Engineer: What is the target?

Analyst: UPF0215 protein DRN14_05290 from Candidatus Thermoplasmatota, or possibly one domain of it. The site spans its N-terminal stretch and nearby loops and helices.

Engineer: The target sequence is: MAVKRHLRALGVDDAPFRRGQGECTLVGVLVRAPSYVEGFVLGRVSVDGEDATGEIARMANSRIGRVANVIMVNGVAVAGLNVVDLRGLSRLTGRPVISVSKNRPRRGLFLRALKKVPRWEERWRLIEDLETVEIDGLYVHPVGLGIEDLRKVIENFQFRGKYPEPLRIAHLLARALVMGESKG

Our starting nanobody, numbered sequentially rather than by an antibody scheme, is: QVQLQESGGGLVQAGGSLRLSCAASGHTFSNYAMGWFRQAPGKEREFVGAIRRSDGGTSYADSVKDRFTISRDNAKNTVYLEMNNLKPEDTAVYYCAALLFGYINLSIEERYNYWGQGTQVTVSS

Predicted complex (target, then binder):
Amino acid sequence: MAVKRHLRALGVDDAPFRRGQGECTLVGVLVRAPSYVEGFVLGRVSVDGEDATGEIARMANSRIGRVANVIMVNGVAVAGLNVVDLRGLSRLTGRPVISVSKNRPRRGLFLRALKKVPRWEERWRLIEDLETVEIDGLYVHPVGLGIEDLRKVIENFQFRGKYPEPLRIAHLLARALVMGESKG
Amino acid sequence: QVQLQESGGGLVQAGGSLRLSCAASGHTFSNYAMGWFRQAPGKEREFVGAIRRSDGGTSYADSVKDRFTISRDNAKNTVYLEMNNLKPEDTAVYYCAALLFGYINLSIEERYNYWGQGTQVTVSS
């Protein structure tokens, strides 16, 4: 019996961390559309560091992550100001990358915060010219996808709400790993 | 929903040539990378080669490099596998598969979203 294979995404989010902690856990959740969890992969990055792109690429190229068709990241930075090079991530993994935010980007506030960390100009260059596409009240930065494909991908991973399931589940798991339970 | 149908399999003598076709229906063919896989009796399915959604990039398994060529005809929604200098070890069921959003390392079988039912190729000595 031939089994129909559905679209898969790796959703990546960071876990809560304390001030001064230095290191932050990343969670990757492999989801078969719309919401079936197929596995998890963890990562570690420096808070406000510059290693998020490389670590997410490692997670996406792991045994669990390598089967994903698309990589989704919660926002353009993880672990504070550890900016994700979305184009670089797409090159390193050979897959489209989608950054998703629930809120309209506040670029001025982000830039002011960024100026407080080393190499802020290089970090800003990674995000300053990203296009933002509004879909279903979400603010999305796609790399390696045209608009029609982007809409289909987002829609395929919506289950009970508009926020993509890979990112919703990654958020829940990331909180549970640190707090002992998630807020539903 | 993509449906894929392989054709062109059969019996051929060692050293001979054969051309497999894979017709796609239900979707715009040009949006997919297309791959060929094969499974010999008693063995796991293995990568043969693939062609990117643009008409440029191909990659091949080492065992078939320089003997097999993949091409695509977007007007006919068809991908081809031209097999030359065939050997008995090429005997297998050959599968066509379609991959959304693949740019690098097209050999990862688990990424492929749609599969044909396969066509038998038998190479006699």
């Amino acid at each position: 019996m031939a089994v129909k294979r559905h679209l898969r995404a790796l959703g990546v989010d960071d876990a809560p961390f304390r001030r001064g902690q230095g290191e932050c856990t990343l969670v990757g959740v492999l989801v078969r559309a719309p919401s079936y969890v197929e596995g998890f992969v963890l990562g570690r990055v420096s808070v406000d560091g510059e290693d998020a792109t490389g670590e997410i690429a490692r997670m996406a190229n792991s045994r669990i992550g390598r089967v994903a068709n698309v990589i989704m990241v919660n926002g353009v930075a993880v672990a504070g100001l550890n900016v994700v090079d979305l184009r670089g991530l797409s090159r390193l993994t050979g897959r489209p990358v989608i950054s998703v935010s629930k809120n309209r980007p506040r670029r001025g506030l982000f830039l002011r915060a960024l100026k407080k960390v080393p190499r802020w100009e290089e970090r800003w260059r990674l995000i300053e010219d990203l296009e933002t596409v509004e879909i279903d009240g979400l603010y999305v930065h796609p790399v390696g996808l045209g608009i029609e494909d982007l809409r289909k991908v987002i829609e395929n991973f919506q289950f009970r709400g508009k926020y993509p399931e890979p990112l919703r589940i990654a958020h829940l798991l990331a909180r549970a790993l640190v707090m002992g339970e998630s807020k539903g | 929903q993509v449906q894929l149908q392989e054709s062109g399999g059969g019996l051929v003598q060692a050293g001979g040539s054969l051309r497999l076709s894979c017709a796609a229906s239900g979707h715009t063919f040009s949006n997919y990378a297309m791959g060929w896989f094969r499974q010999a009796p008693g063995k796991e399915r293995e990568f043969v080669g693939a062609i990117r959604r643009s008409d440029g990039g191909t990659s091949y398994a080492d065992s078939v490099k320089d003997r097999f060529t993949i091409s695509r005809d977007n007007a006919k929604n068809t991908v081809y596998l031209e097999m030359n200098n065939l050997k008995p070890e090429d005997t297998a069921v050959y599968y066509c598969a379609a991959l959304l959003f693949g740019y690098i390392n097209l050999s990862i079988e688990e990424r492929y979203n749609y599969w044909g039912q396969g066509t038998q190729v038998t190479v006699s000595s």

How do they meet?

Analyst: Every structure and outcome here is computed, not measured. The binder's CDR3 loop makes the contacts. Its Phe101 sits among target Leu7, Val70, Pro96, Leu145 and Val153, while its Tyr103, Arg111 and Asn113 supply hydrogen bonds.

Engineer: What does E109K+R111L do?

Analyst: Predicted binding is much weaker, with no reliable pose. Binder Glu109 has no steady contact, but Arg111 hydrogen-bonds to the target's Arg66 backbone. Leucine's side chain cannot, which may matter, though the charge reversal at 109 could too.

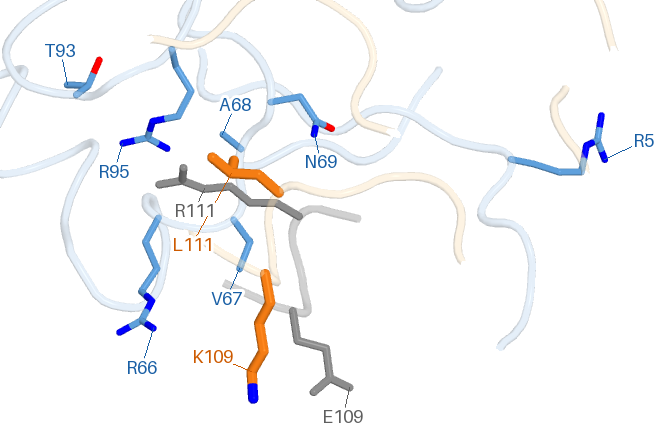
E109K+R111L near target Arg66, Asn69 and Arg95, with old side chains gray, new ones orange and target residues blue. Throughout, dashed lines are the polar contacts of just the one model drawn; only those that persist from model to model count as bonds in the text.

Engineer: And Y103A+R111N?

Analyst: It is expected to hurt badly, and the placement becomes uncertain. Alanine removes the ring lying against target Gly94, Arg95 and Pro96, and asparagine probably lacks arginine's reach. The start remains the reference, our best so far.

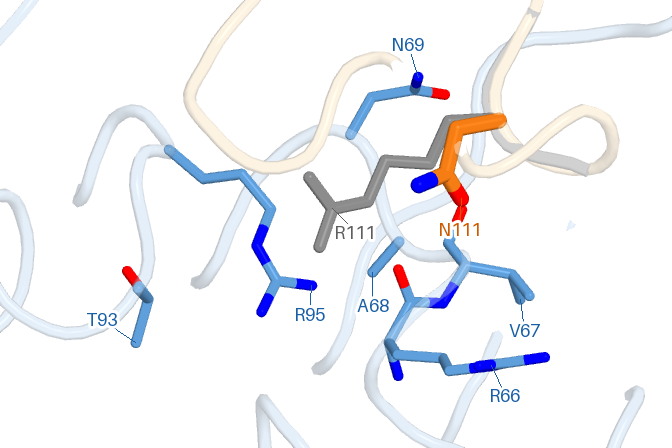
R111N beside target Arg66, Val67 and Asn69.

Engineer: What about S30R+Y114W?

Analyst: Predicted binding is stronger, so this becomes the reference. In CDR3, Tyr114 only grazes target Lys4, whereas tryptophan's larger ring rests against Lys4 and Arg5. That is the likelier cause, since neither CDR1 residue at 30 makes steady contact.

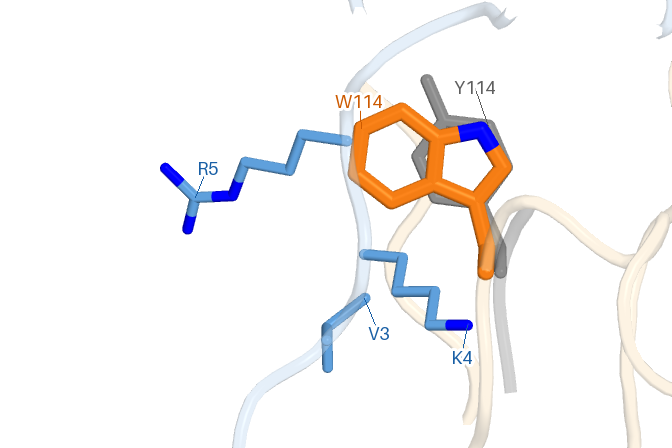
Y114W beside target Val3, Lys4 and Arg5.

Engineer: How does F101R+E110V+Y112W fare?

Analyst: Predicted binding drops sharply, leaving no dependable pose. Binder Phe101 occupies a largely hydrophobic patch, where burying arginine would probably be costly. Valine also removes the charge of Glu110, which touches target Val67, while Tyr112 has no steady partner.

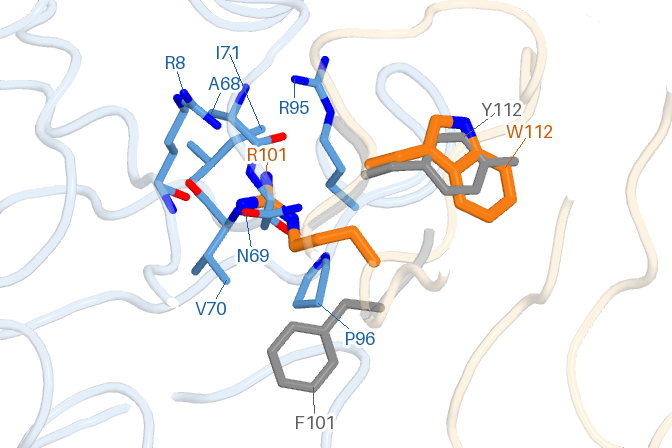
F101R+Y112W near target Asn69, Val70 and Pro96.

Engineer: Take I108M+E110R.

Analyst: This pair is expected to hurt greatly, and no clear pose emerges. Binder Ile108 only brushes target Arg66. Glu110 lies by target Arg8 and Val67, so an arginine there may be repelled by an already positive surface.

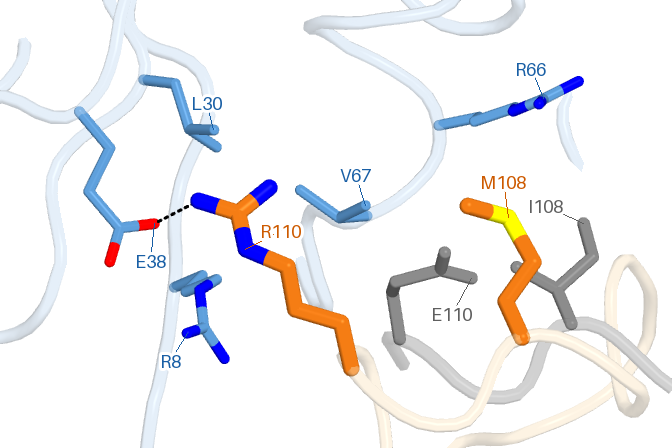
I108M+E110R near target Arg8, Arg66 and Val67.

Engineer: What happens with L100Q+Y103F+Y112S?

Analyst: Predicted binding is far weaker, without a trustworthy pose. Glutamine puts a polar group where binder Leu100 meets target Leu7, and phenylalanine lacks the hydroxyl Tyr103 offers target Ser90. The trial cannot separate these from the swap at 112.

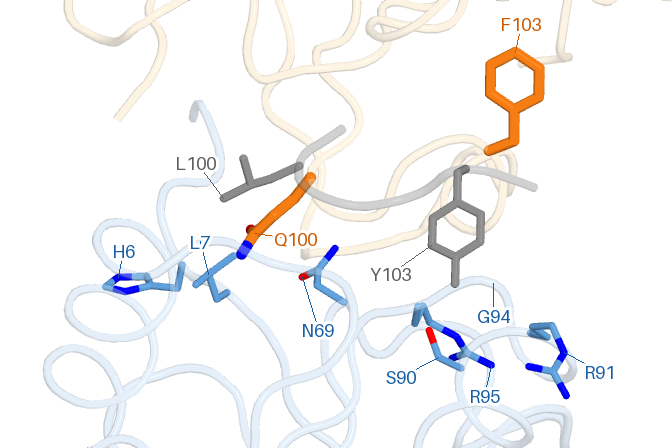
L100Q+Y103F near target Leu7, Ser90 and Gly94.

Engineer: And T28R+F29Y+I104G?

Analyst: These are expected to help, and they join the reference. Binder positions 28 and 29, previously without steady contacts, now engage a target helix. Arg28's backbone bonds to Lys152, while Tyr29 lies against Asp149 and Lys152 and hydrogen-bonds to Asn156. The backbones of binder Arg30 and Asn31 also bond to Asp149. This CDR1 foothold plausibly outweighs the packing on target Thr93 and Gly94 that Gly104 gives up.

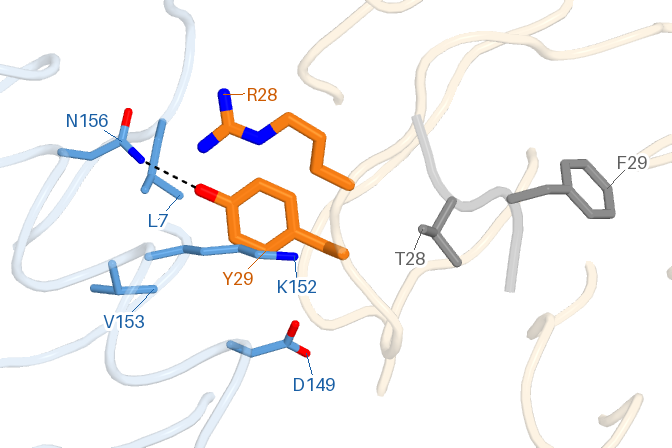
T28R+F29Y beside target Asp149, Lys152 and Asn156.

Engineer: What of R28T+Y29F+Y103L?

Analyst: Predicted binding is weaker. Reverting binder positions 28 and 29 accompanies the loss of CDR1's bonds to the helix, a plausible cause. Leu103 loses tyrosine's hydrogen bonds but still touches target Arg95 and Pro96.

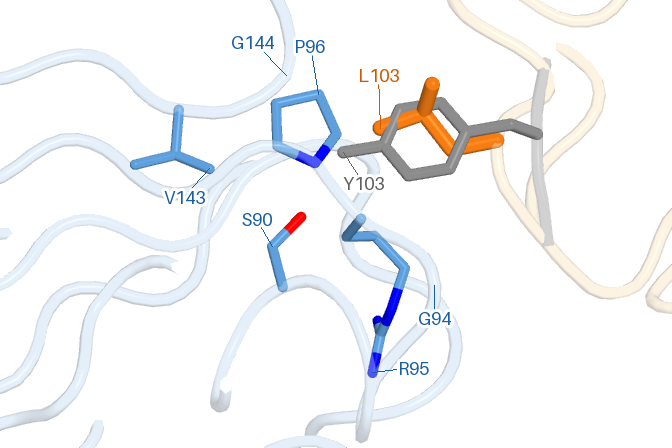
Y103L near target Ser90, Arg95 and Pro96.

Engineer: How about R111Y+N113I?

Analyst: It is expected to hurt severely, with no settled pose. Binder Asn113 bonds to target Asn69 and the His6 backbone, and isoleucine has no polar side chain to offer. Tyrosine probably cannot reproduce Arg111's bond to the target's Arg66 backbone either.

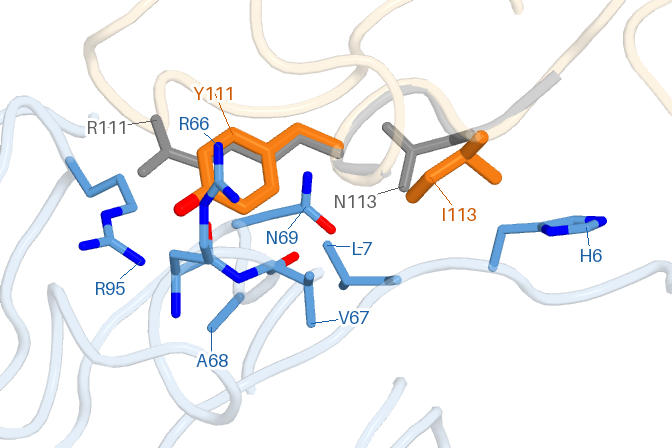
R111Y+N113I near target His6, Arg66 and Asn69.

Engineer: What does R28T+Y29F+G104P give?

Analyst: Much weaker predicted binding and an uncertain placement. The reversions again remove the residues engaging target Lys152 and Asn156. Proline may also constrain CDR3 where Gly104 skims target Gly94.

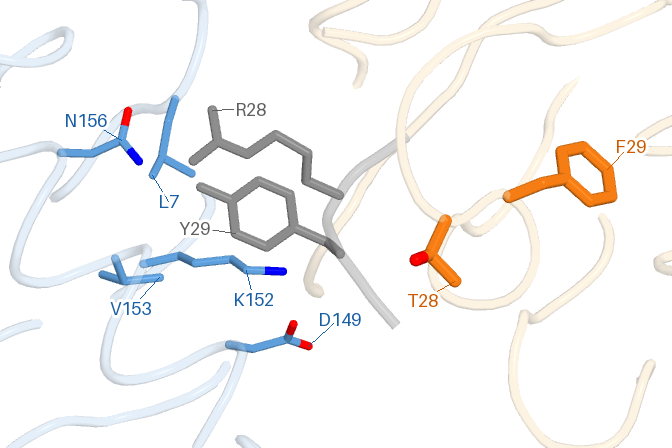
R28T+Y29F beside target Asp149, Lys152 and Asn156.

Engineer: And F101L+Y103N?

Analyst: Predicted binding falls a long way. Leu101 keeps target Leu7, Pro96 and Val153 but loses Leu145 and Asp149. Asn103 leaves the Arg95 and Pro96 surface to bond with the target backbone from Arg66 to Ala68. The loop appears to shift, and new hydrogen bonds seemingly cannot replace the lost packing.

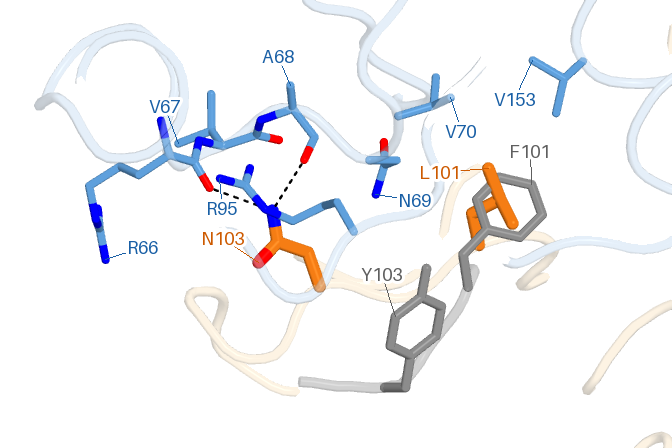
F101L+Y103N near target Arg66, Ala68, Arg95 and Val153.

Engineer: What about R30F+L100Y?

Analyst: That is expected to hurt. Phe30 touches target Asp149 without Arg30's backbone bond, and Tyr100 trades hydrophobic contact with target Leu7 for bonds to Asp149 and Lys152. Binder Arg28 loses its bond to Lys152, so CDR1 may be disturbed.

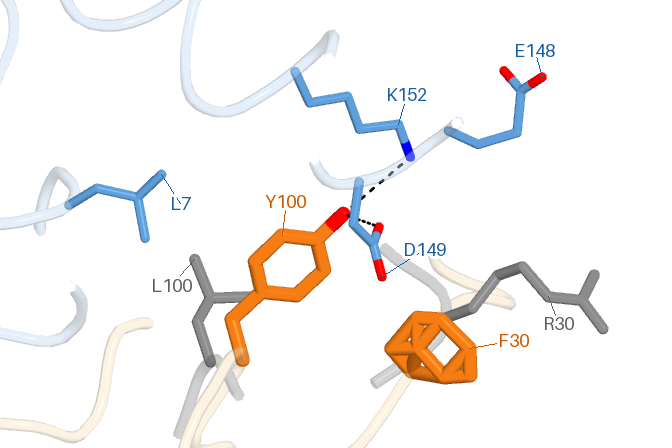
R30F+L100Y near target Leu7, Asp149 and Lys152.

Engineer: How does Y29F+G104K do?

Analyst: Predicted binding is far weaker, and no convincing pose remains. Phenylalanine lacks the hydroxyl Tyr29 offers target Asn156, while Lys104 would add positive charge near target Arg95. Either could be responsible.

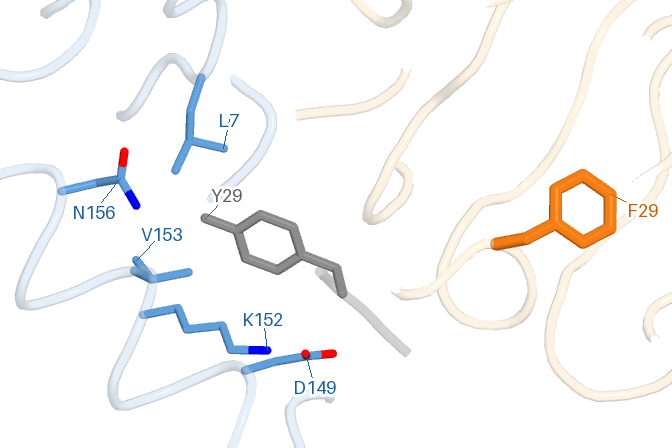
Y29F beside target Asp149, Lys152 and Asn156.

Engineer: And L99V+Y103L?

Analyst: This pair is expected to help, giving a new reference. Val99, like leucine, hardly reaches target Asn69. Leu103 gives up tyrosine's bonds to target Ser90 and Arg95 but stays against Arg95 and Pro96, and framework Trp115 now meets target Arg5. These contacts don't fully explain the gain, but they suggest that leucine's earlier setback came from the CDR1 reversions.

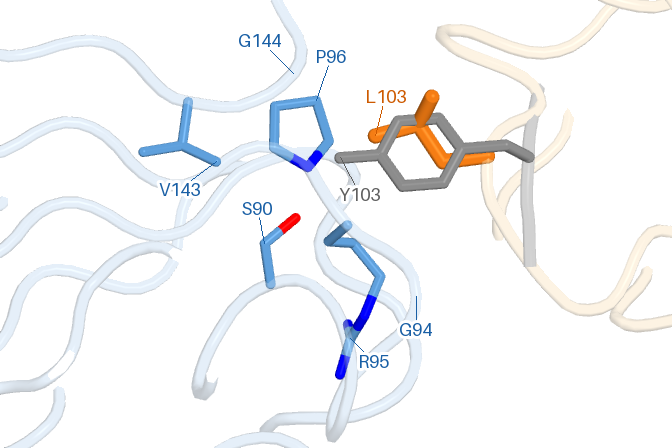
Y103L near target Ser90, Arg95 and Pro96.

Engineer: What does R30N+N113E do?

Analyst: It weakens predicted binding greatly, leaving the pose unresolved. Binder Arg30 now forms a salt bridge with target Glu148, which neutral asparagine cannot. Glutamate's side chain, unlike Asn113's, cannot donate a hydrogen bond to the target's Arg5 backbone. Both losses may contribute.

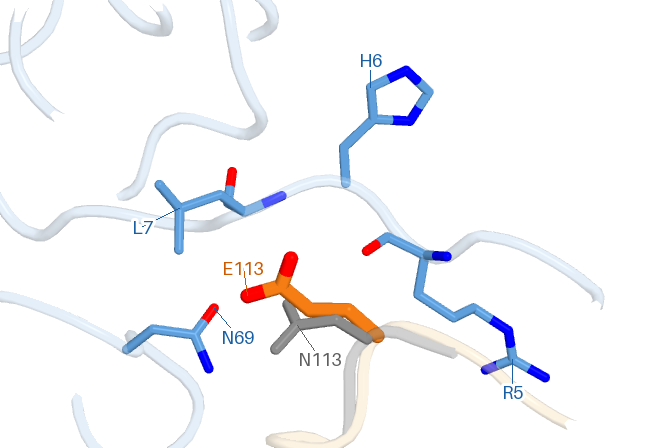
N113E near target Arg5, His6 and Asn69.

Engineer: Which design comes out best?

Analyst: The one carrying T28R+F29Y+S30R+L99V+Y103L+I104G+Y114W, with a confidently modelled interface and much stronger predicted binding than the start: QVQLQESGGGLVQAGGSLRLSCAASGHRYRNYAMGWFRQAPGKEREFVGAIRRSDGGTSYADSVKDRFTISRDNAKNTVYLEMNNLKPEDTAVYYCAAVLFGLGNLSIEERYNWWGQGTQVTVSS

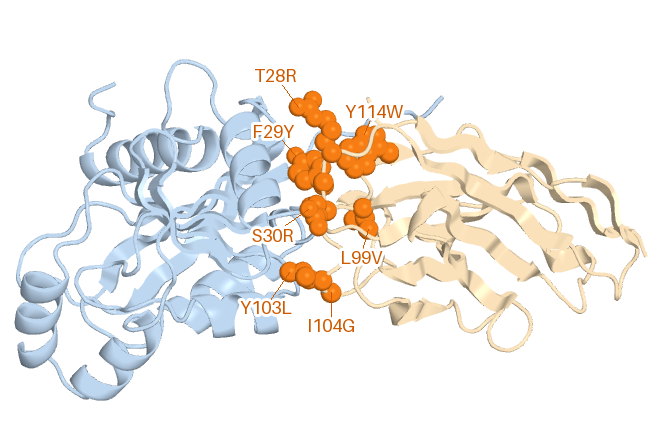
The final complex, target pale blue and binder pale orange, with side chains that differ from the start as orange spheres.

Engineer: So what does this target want?

Analyst: Swaps always come in groups, so individual preferences are inferred. The predictions favor a hydrophobic CDR3 center: Leu100 against target Leu7, Phe101 among Pro96, Leu145 and Val153, and Leu103 on Arg95 and Pro96, followed by a small Gly104. They favor binder Arg111 and Asn113 for hydrogen bonding around target Asn69, acidic Glu110 by target Arg66, and a broad Trp114 against target Lys4. In CDR1, Arg28, Tyr29 and Arg30 suit the target helix bearing Glu148, Asp149, Lys152 and Asn156.

They argue against replacing binder Phe101, Glu110, Arg111 or Asn113, putting polar groups at 100, placing proline or lysine at 104, or removing Tyr29's hydroxyl or Arg30's charge.